# Tuning a minibinder against an HxlR family regulator

A tryptophan sat in a loop of our target, right beside a lysine, with helices bearing both greasy and charged side chains nearby. The target was an HxlR family transcriptional regulator from Devosiaceae, and the binder was a 68-residue miniprotein. Nothing was tested at the bench: every structure and every effect on binding came from computation.

Here was the target: MNTDALRHSNVLPGAVHDRANCPVDTAISVIAGKWKLLLLRPLYLHGPLRYNALLRLASPIAAKELTRNLHELEYAGLVKRRPQDDTNSDAYELTELGKTLEQTFRALGEFGTTYLRSRRAT

And here was the starting binder: SPDERLIRKLEKFIREIEEMQEATEELLAESEGDEEKRKHLRETLEFLEAFKAALQPMLAAAKARAAQ

Predicted starting complex, target first:
Amino acid sequence: MNTDALRHSNVLPGAVHDRANCPVDTAISVIAGKWKLLLLRPLYLHGPLRYNALLRLASPIAAKELTRNLHELEYAGLVKRRPQDDTNSDAYELTELGKTLEQTFRALGEFGTTYLRSRRAT
Amino acid sequence: SPDERLIRKLEKFIREIEEMQEATEELLAESEGDEEKRKHLRETLEFLEAFKAALQPMLAAAKARAAQ
Repeated sequence: MNTDALRHSNVLPGAVHDRANCPVDTAISVIAGKWKLLLLRPLYLHGPLRYNALLRLASPIAAKELTRNLHELEYAGLVKRRPQDDTNSDAYELTELGKTLEQTFRALGEFGTTYLRSRRAT
Repeated sequence: SPDERLIRKLEKFIREIEEMQEATEELLAESEGDEEKRKHLRETLEFLEAFKAALQPMLAAAKARAAQ
């Protein structure tokens, strides 16, 4: 076999989204999944981050889940490993595509906070 | 339909956020004495709650569209 099959299977559905027709559905599909939200948050707040720092900041995620979810986010093109500056291991950071989610996360968090405050205590 | 698919995805995502909240609360309960860790976990809970709250109007809107 060869990488051509992988390339075809990795082609993003960008031509026609008539059935999805909602960019929000696409965004949800990419970031949904247990743990991804907790992993993405420290990257947009602090990245780049080495693995152990990410593990601490994404608590309560366990290391096995962190490794698996990092691989999934790399495969989806949202996170990349930066070969090091040497001395130590790679750092992880958002790709340019992943950075577009930063604004979305910020906006949703701000809206959620505002929404919660607007509901008056009774 | 596309709206029904979005509804299911949002409902699943909200449940996943609730599972993350539960895990965070369990770790918080086990972290007495470590104030720095407790502060981090409380901030995590606040983030998860705000994010979940932002999804609720999206879910309601999708349900309203699906009913039409």

The binder laid two helices on the target. The first ran past the target's Asp25 and Ile28 to the loop holding Lys34 and Trp35. The second reached the target's Leu37, Arg41 and the helix running from Phe105 to Leu116.

## Phenylalanine in place of Lys37, alanine in place of Pro57

We began in the binder's second helix, where Lys37 had no steady partner and Pro57 rested on the target's Phe111 and Tyr115. What these mutations produced was tighter predicted binding, and both were carried forward.

Phe37 lay against the target's Arg56 and Ser59, while Ala57 made no steady contact at this stage. The ring may have added useful surface, or removing proline may have steadied the helix; the pair could not be separated.

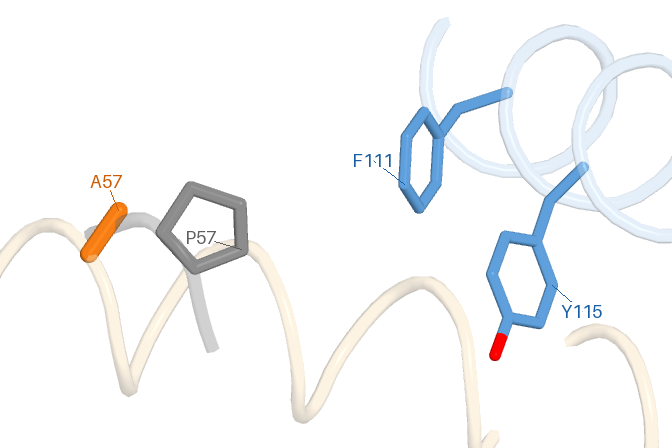
Alanine in place of Pro57 by the target's Phe111 and Tyr115, with the old side chain gray, the new one orange and target residues blue. Dashes in these pictures mark polar contacts in a single prediction; the discussion ignores those that don't recur across predictions.

## Methionine in place of Thr24, tyrosine in place of Ala50

The binder's Thr24 grazed the target's Leu38 and Pro60, and its Ala50 grazed Leu108 and Gly112. According to the prediction, the pair made the binder far worse at holding the target, and it was dropped.

Met24 settled on the target's Leu38, and Tyr50 on Gly109 and Glu110. Glycine lets helices approach closely, so a big ring here may have propped them apart.

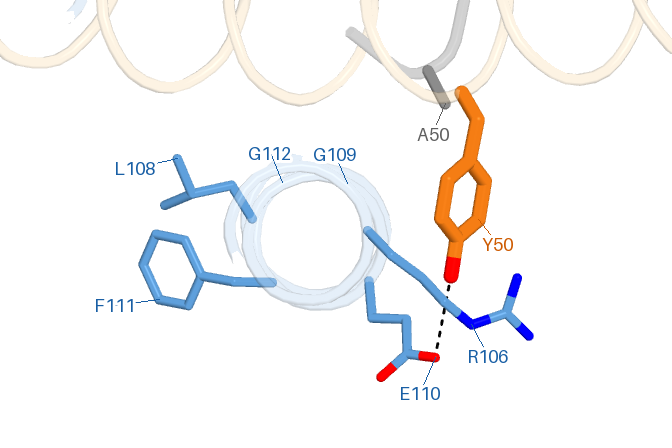
Tyrosine in place of Ala50, with the target's Arg106 and Leu108 through Gly112.

## Aspartate in place of Glu16, glutamate in place of Lys39

The binder's Glu16 lay on the target's Gly33 and Lys34, hydrogen-bonding to the glycine's backbone; Lys39 had no steady partner. The likely effect was that binding got neither appreciably stronger nor weaker, so neither mutation was kept.

Asp16 lost the hydrogen bond but stayed against the target's Lys34, and Glu39 found no partner. Perhaps an acid near that lysine mattered more than the bond.

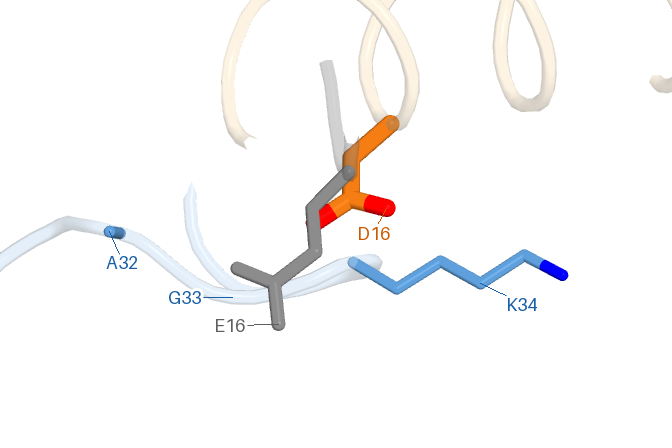
Aspartate in place of Glu16, beside the target's Ala32, Gly33 and Lys34.

## Valine in place of Glu16, glutamate in place of Phe51

Glu16 held that same loop, while the binder's Phe51 sat among the target's Leu37, Phe105 and Leu108. This variant's predicted affinity decreased sharply, and it was set aside.

The model could not place it reliably, so there were no new contacts to read. Burying a charge among greasy side chains is costly, which made Glu51 a suspect, though valine also removed the acid by the loop.

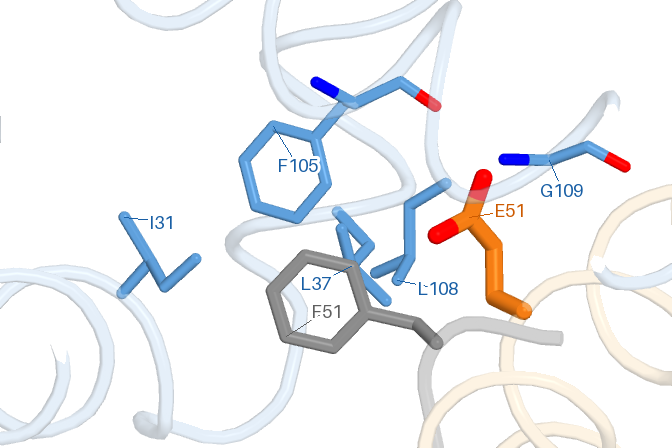
Glutamate in place of Phe51, with the target's Ile31, Leu37, Phe105, Leu108 and Gly109.

## Tyrosine in place of His40, phenylalanine in place of Ala53

The binder's His40 leaned on the target's Leu57 and hydrogen-bonded to its backbone; Ala53 had no steady contact. What was modeled here was a pair of larger rings, and it appeared to leave binding essentially unaffected. Neither was retained from this trial.

Tyr40 reproduced both histidine interactions, and Phe53 spread over the target's Gly112, Tyr115 and Leu116. The contacts did not explain why that extra coverage bought nothing.

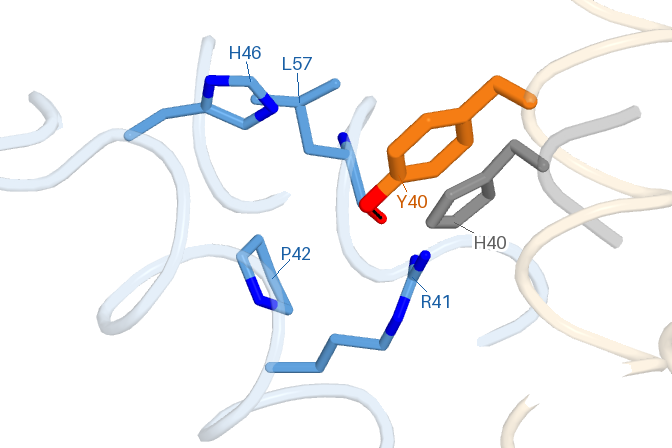
Tyrosine in place of His40, near the target's Arg41, Pro42, His46 and Leu57.

## Tyrosine in place of Lys9, isoleucine in place of Leu48

The binder's Lys9 formed a salt bridge with the target's Asp25 and a hydrogen bond to Ser29, while Leu48 touched the target's Leu38. Set against the best design so far, this variant's computed binding was judged much worse, and it was discarded.

Ile48 still reached the target's Leu38, but Tyr9 had no steady partner. Losing the lysine's polar links seemed the likelier cause.

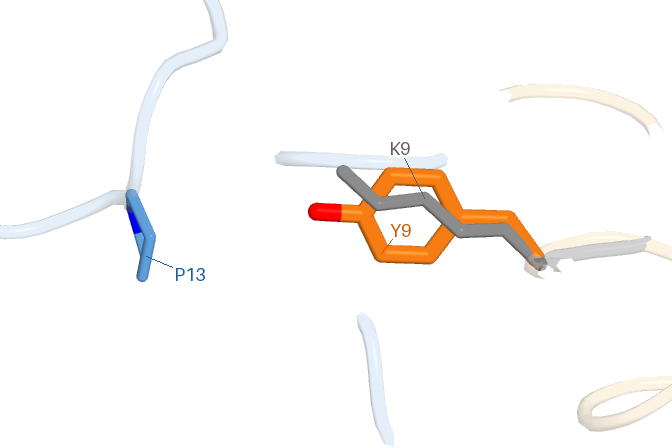
Tyrosine in place of Lys9, with the old binder overlaid on the new pose and the target's Pro13 drawn.

## Tyrosine in place of Leu41, isoleucine in place of Thr44

The binder's Leu41 brushed the target's Ser59, and its Thr44 brushed Leu38 and Arg41. What these mutations produced in the model was weaker binding, so they went no further.

Both new side chains made only glancing contacts. Meanwhile the binder's Phe37 left the target's Arg56 and Ser59, and its Asp34 lost a salt bridge to Arg56. The added bulk may have dislodged these neighbors.

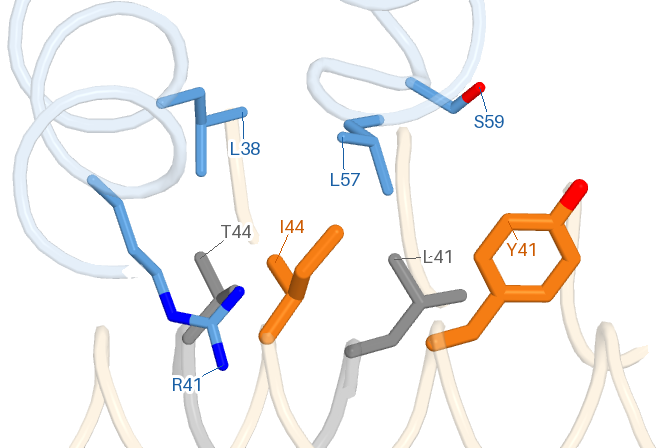
Isoleucine in place of Thr44 and tyrosine in place of Leu41, with the target's Leu38, Arg41, Leu57 and Ser59.

## Glutamate in place of Lys9, lysine in place of Glu46

Here were two charge reversals, at Lys9, partner of the target's Asp25 and Ser29, and at Glu46, which had no steady contact. According to the prediction, they made the binder worse at holding the target, and both were rejected.

Neither new residue engaged the target. As with tyrosine, the salt bridge from position 9 was gone, and the target's Asp25 may also have repelled the glutamate.

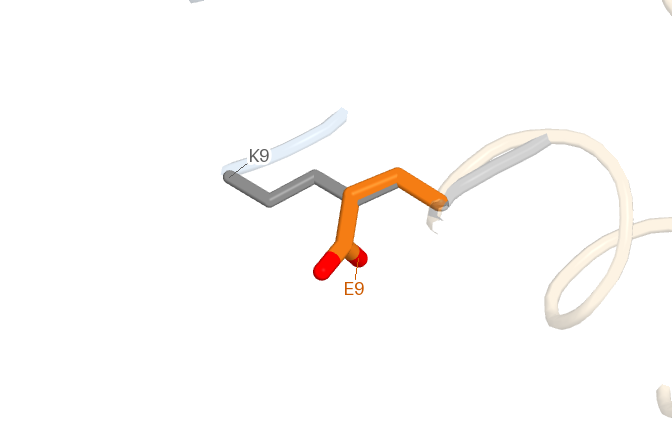
Glutamate in place of Lys9, with the old binder overlaid on the new pose and no target residue near enough to draw.

## Valine in place of His40, isoleucine in place of Ala50

His40 bonded to the backbone of the target's Leu57, and Ala50 lay lightly against the target's Leu108 and Gly112. The likely effect of this pair was that binding got much weaker, and it was abandoned.

Val40 touched the target's Leu57 but could not hydrogen-bond, and Ile50 pressed on Gly109 and Gly112. Either could have hurt, although the result echoed the earlier enlargement of Ala50.

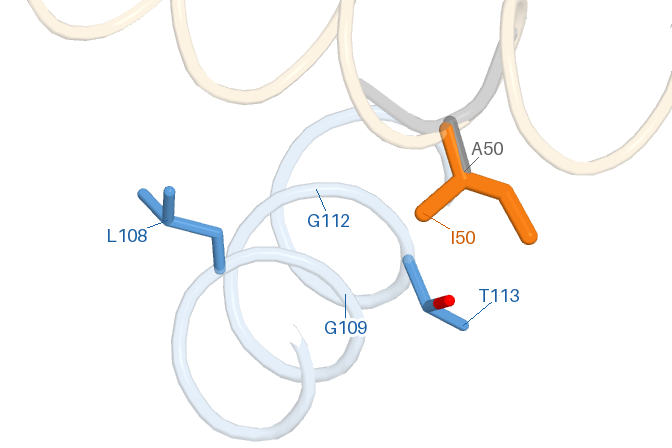
Isoleucine in place of Ala50, with the old binder overlaid on the new pose, by the target's Leu108, Gly109, Gly112 and Thr113.

## Histidine in place of Leu27, arginine in place of Glu46

The binder's Leu27 covered the target's Ser59 and Pro60, while Glu46 remained unengaged. This variant's predicted affinity was roughly maintained, and the best design so far stood.

His27 stayed on the target's Pro60 and hydrogen-bonded to Ser59, apparently an even trade. Arg46 found no partner, and its apparent harmlessness pointed toward Glu9 as the trouble in the earlier charge swap.

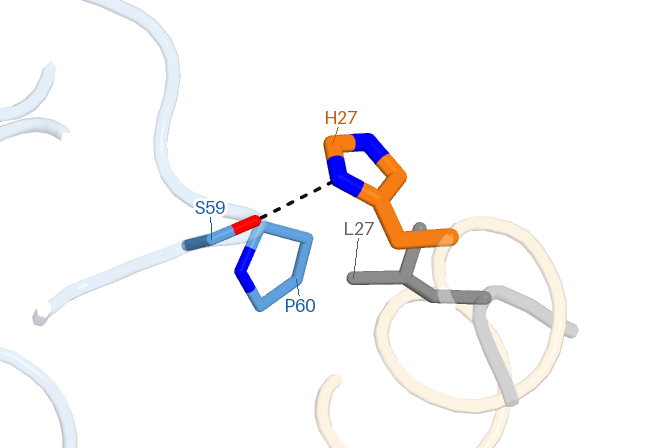
Histidine in place of Leu27, beside the target's Ser59 and Pro60.

## Valine in place of Leu27, isoleucine in place of Phe51

Leu27 lay on the target's Ser59 and Pro60, and Phe51 on the target's Leu37, Phe105 and Leu108. What was modeled here was a trimming of both, and it appeared to enhance binding. Both mutations were carried forward.

Val27 kept the target's Pro60, and Ile51 kept Phe105 and Leu108. Each gave up a contact, so the contacts alone did not explain the gain. Smaller side chains that were still greasy may have fitted more comfortably.

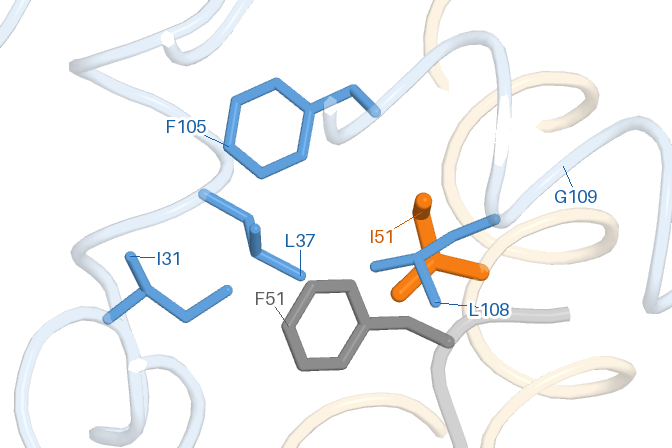
Isoleucine in place of Phe51, among the target's Ile31, Leu37, Phe105, Leu108 and Gly109.

## Tyrosine in place of Lys9, arginine in place of Glu43

Lys9 still linked to the target's Asp25 and Ser29, and the binder's Glu43 just reached the target's Arg41. Compared with the best design so far, this variant's modeled binding was judged far worse, and it was not kept.

Tyr9 only skimmed the target's Ile28, and Arg43, now sharing the charge of the target's Arg41, had no steady contact. Every replacement of Lys9 had accompanied a predicted loss, strengthening the case for its salt bridge.

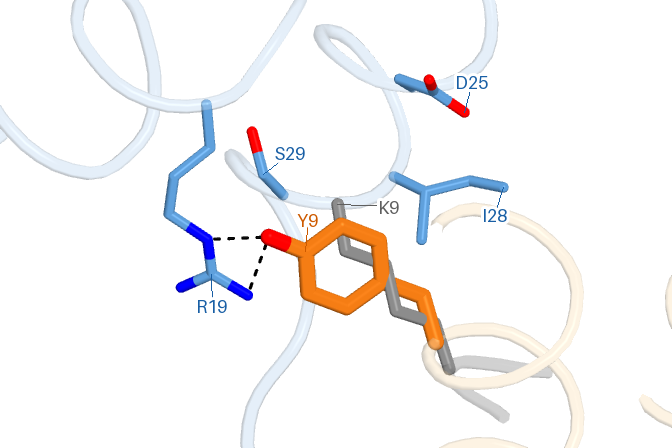
Tyrosine in place of Lys9, with the target's Arg19, Asp25, Ile28 and Ser29.

## Tyrosine in place of His40, glycine in place of Ala54

His40 held the target's Leu57, and the binder's Ala54 rested on the target's Leu108 and Phe111. What this pair produced was tighter predicted binding, and both mutations were carried forward.

Tyr40 again preserved the backbone hydrogen bond, while Gly54 only grazed the target's Leu108 and Gly112. Glycine may have eased a tight spot between helices. Tyrosine had brought no gain alongside Phe53, but neither mutation here was tried alone, so the credit stayed shared.

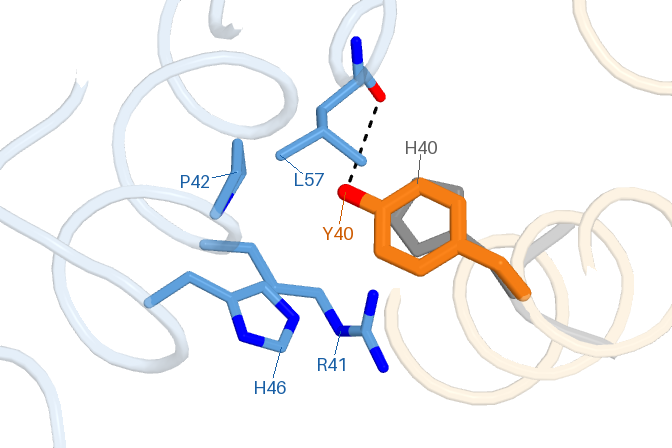
Tyrosine in place of His40, with the target's Arg41, Pro42, His46 and Leu57.

## Phenylalanine in place of Ala23, tyrosine in place of Phe47

The binder's Ala23 touched the target's Pro60, and its Phe47 nestled against Leu37, Arg41 and Phe105. According to the prediction, these mutations made the binder much worse at holding the target, and both were dropped.

Phe23 added the target's Trp35. Tyr47 left Phe105 for Arg106 and Glu102, hydrogen-bonding to the latter. The binder's Ala53 and Ala57 also lost contacts, so the new interactions may have pulled the second helix out of its seat.

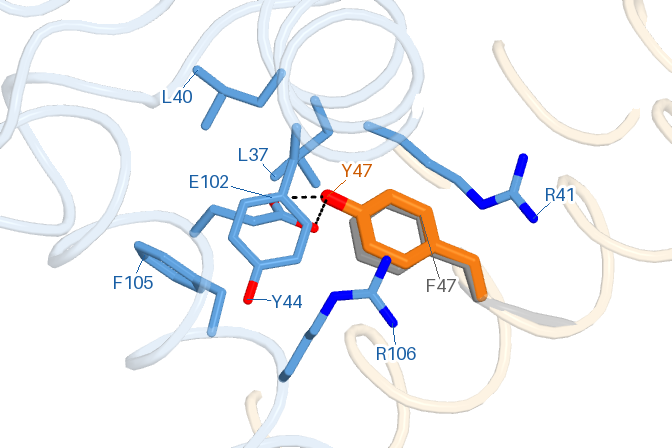
Tyrosine in place of Phe47, with the target's Leu37, Leu40, Arg41, Tyr44, Glu102, Phe105 and Arg106.

## Leucine in place of Phe13, serine in place of Leu55

The binder's Phe13 spanned the target's Ile28, Ile31, Ala32 and Leu37, while Leu55 brushed Ile28 and Leu108. The likely effect was that binding got weaker, so the pair was set aside.

Leu13 reached only the target's Ile28, and Ser55 merely grazed Leu108. Shrinking both probably left this greasy patch underfilled.

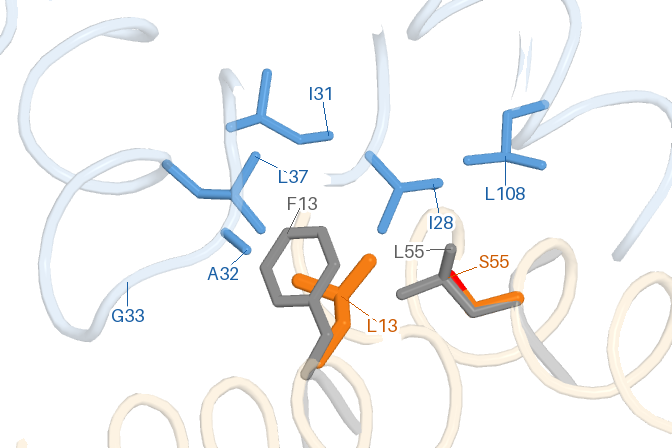
Leucine in place of Phe13 and serine in place of Leu55, by the target's Ile28, Ile31, Ala32, Gly33, Leu37 and Leu108.

## Glutamine in place of Glu19, proline in place of Gly54

The binder's Glu19 formed a salt bridge with the target's Lys34, and Gly54 lay lightly by Leu108 and Gly112. This variant's predicted affinity decreased steeply, and it was discarded.

Gln19 touched the target's Lys34 without the charge pairing. Pro54 met the target's Leu108, but the binder's Ala53 and Ala57 came away. Proline may have bent the helix, compounding the lost salt bridge.

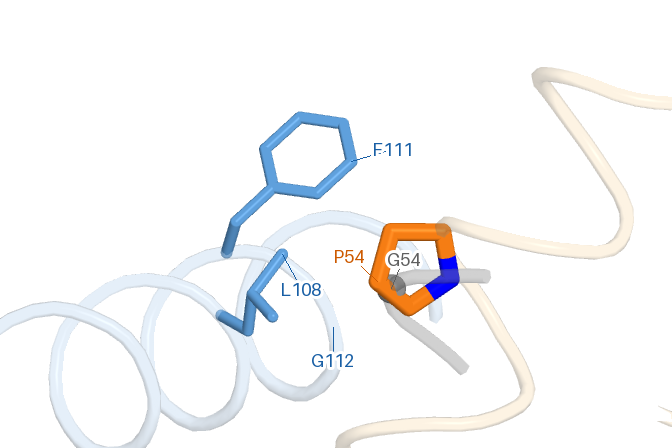
Proline in place of Gly54, near the target's Leu108, Phe111 and Gly112.

## Lysine in place of Leu10, arginine in place of Glu16

The binder's Leu10 leaned on the target's Ile28, and Glu16 held the target's Gly33 and Lys34. What was modeled here was added positive charge, and it appeared to impair binding severely. Neither mutation was kept.

Lys10 scarcely reached the target's Ile28, and Arg16 lay on Ala32 and Lys34 without the backbone bond. Repulsion from that lysine was plausible, and fitted the tolerance of aspartate at position 16.

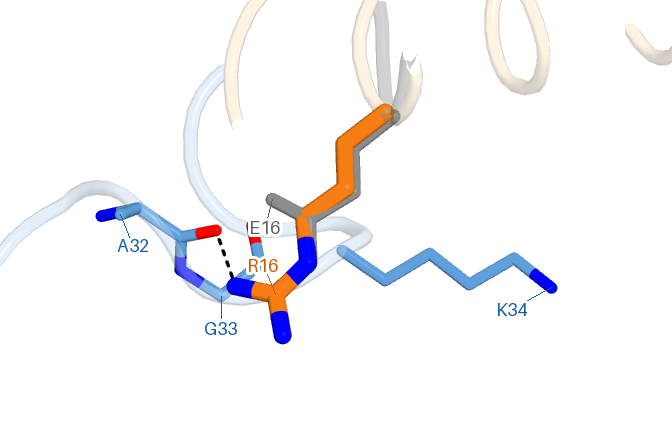
Arginine in place of Glu16, beside the target's Ala32, Gly33 and Lys34.

## The resulting design and the target's preferences

The overall best carried Val27, Phe37, Tyr40, Ile51, Gly54 and Ala57, and was predicted to bind far better than the start, with a confidently modeled interface. In that model Ala57 touched the target's Phe111 and Tyr115, while Phe37 no longer made steady contact.

Its sequence was: SPDERLIRKLEKFIREIEEMQEATEEVLAESEGDEEFRKYLRETLEFLEAIKAGLQAMLAAAKARAAQ

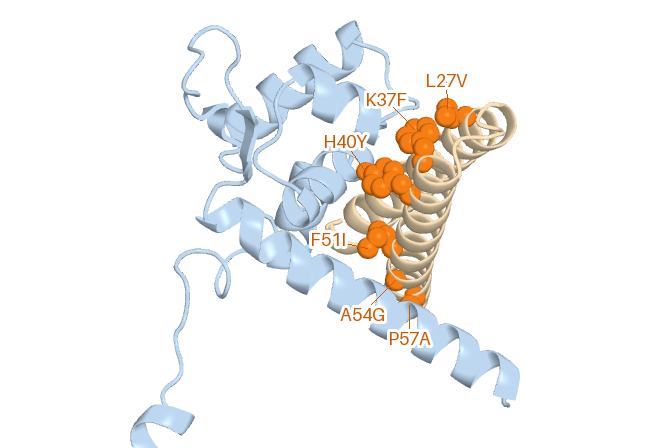
The whole final complex, with the target pale blue, the binder pale orange and the side chains that differ from the start as orange spheres.

So what did this target want? Since mutations came in pairs, each lesson was an inference. On the binder's first helix, the predictions favored lysine at 9 for the target's Asp25 and Ser29, and acids at 16 and 19 by Lys34. They favored a greasy center, with the binder's Phe13 and Phe47 around the target's Leu37 and an isoleucine at 51 against Phe105. The binder's Leu10 and Met20 extended that surface to the target's Ile28 and Trp35.

Toward the edges, the predictions favored a compact valine at 27 on the target's Pro60, a hydrogen-bonding ring at 40 for the target's Leu57 backbone, and small residues at 50 and 54. They disfavored bulk against the target's Gly109 and Gly112, proline within the second helix, charge in the greasy center and positive charge facing Lys34. Reaching more of the target was not, by itself, a route to tighter predicted binding.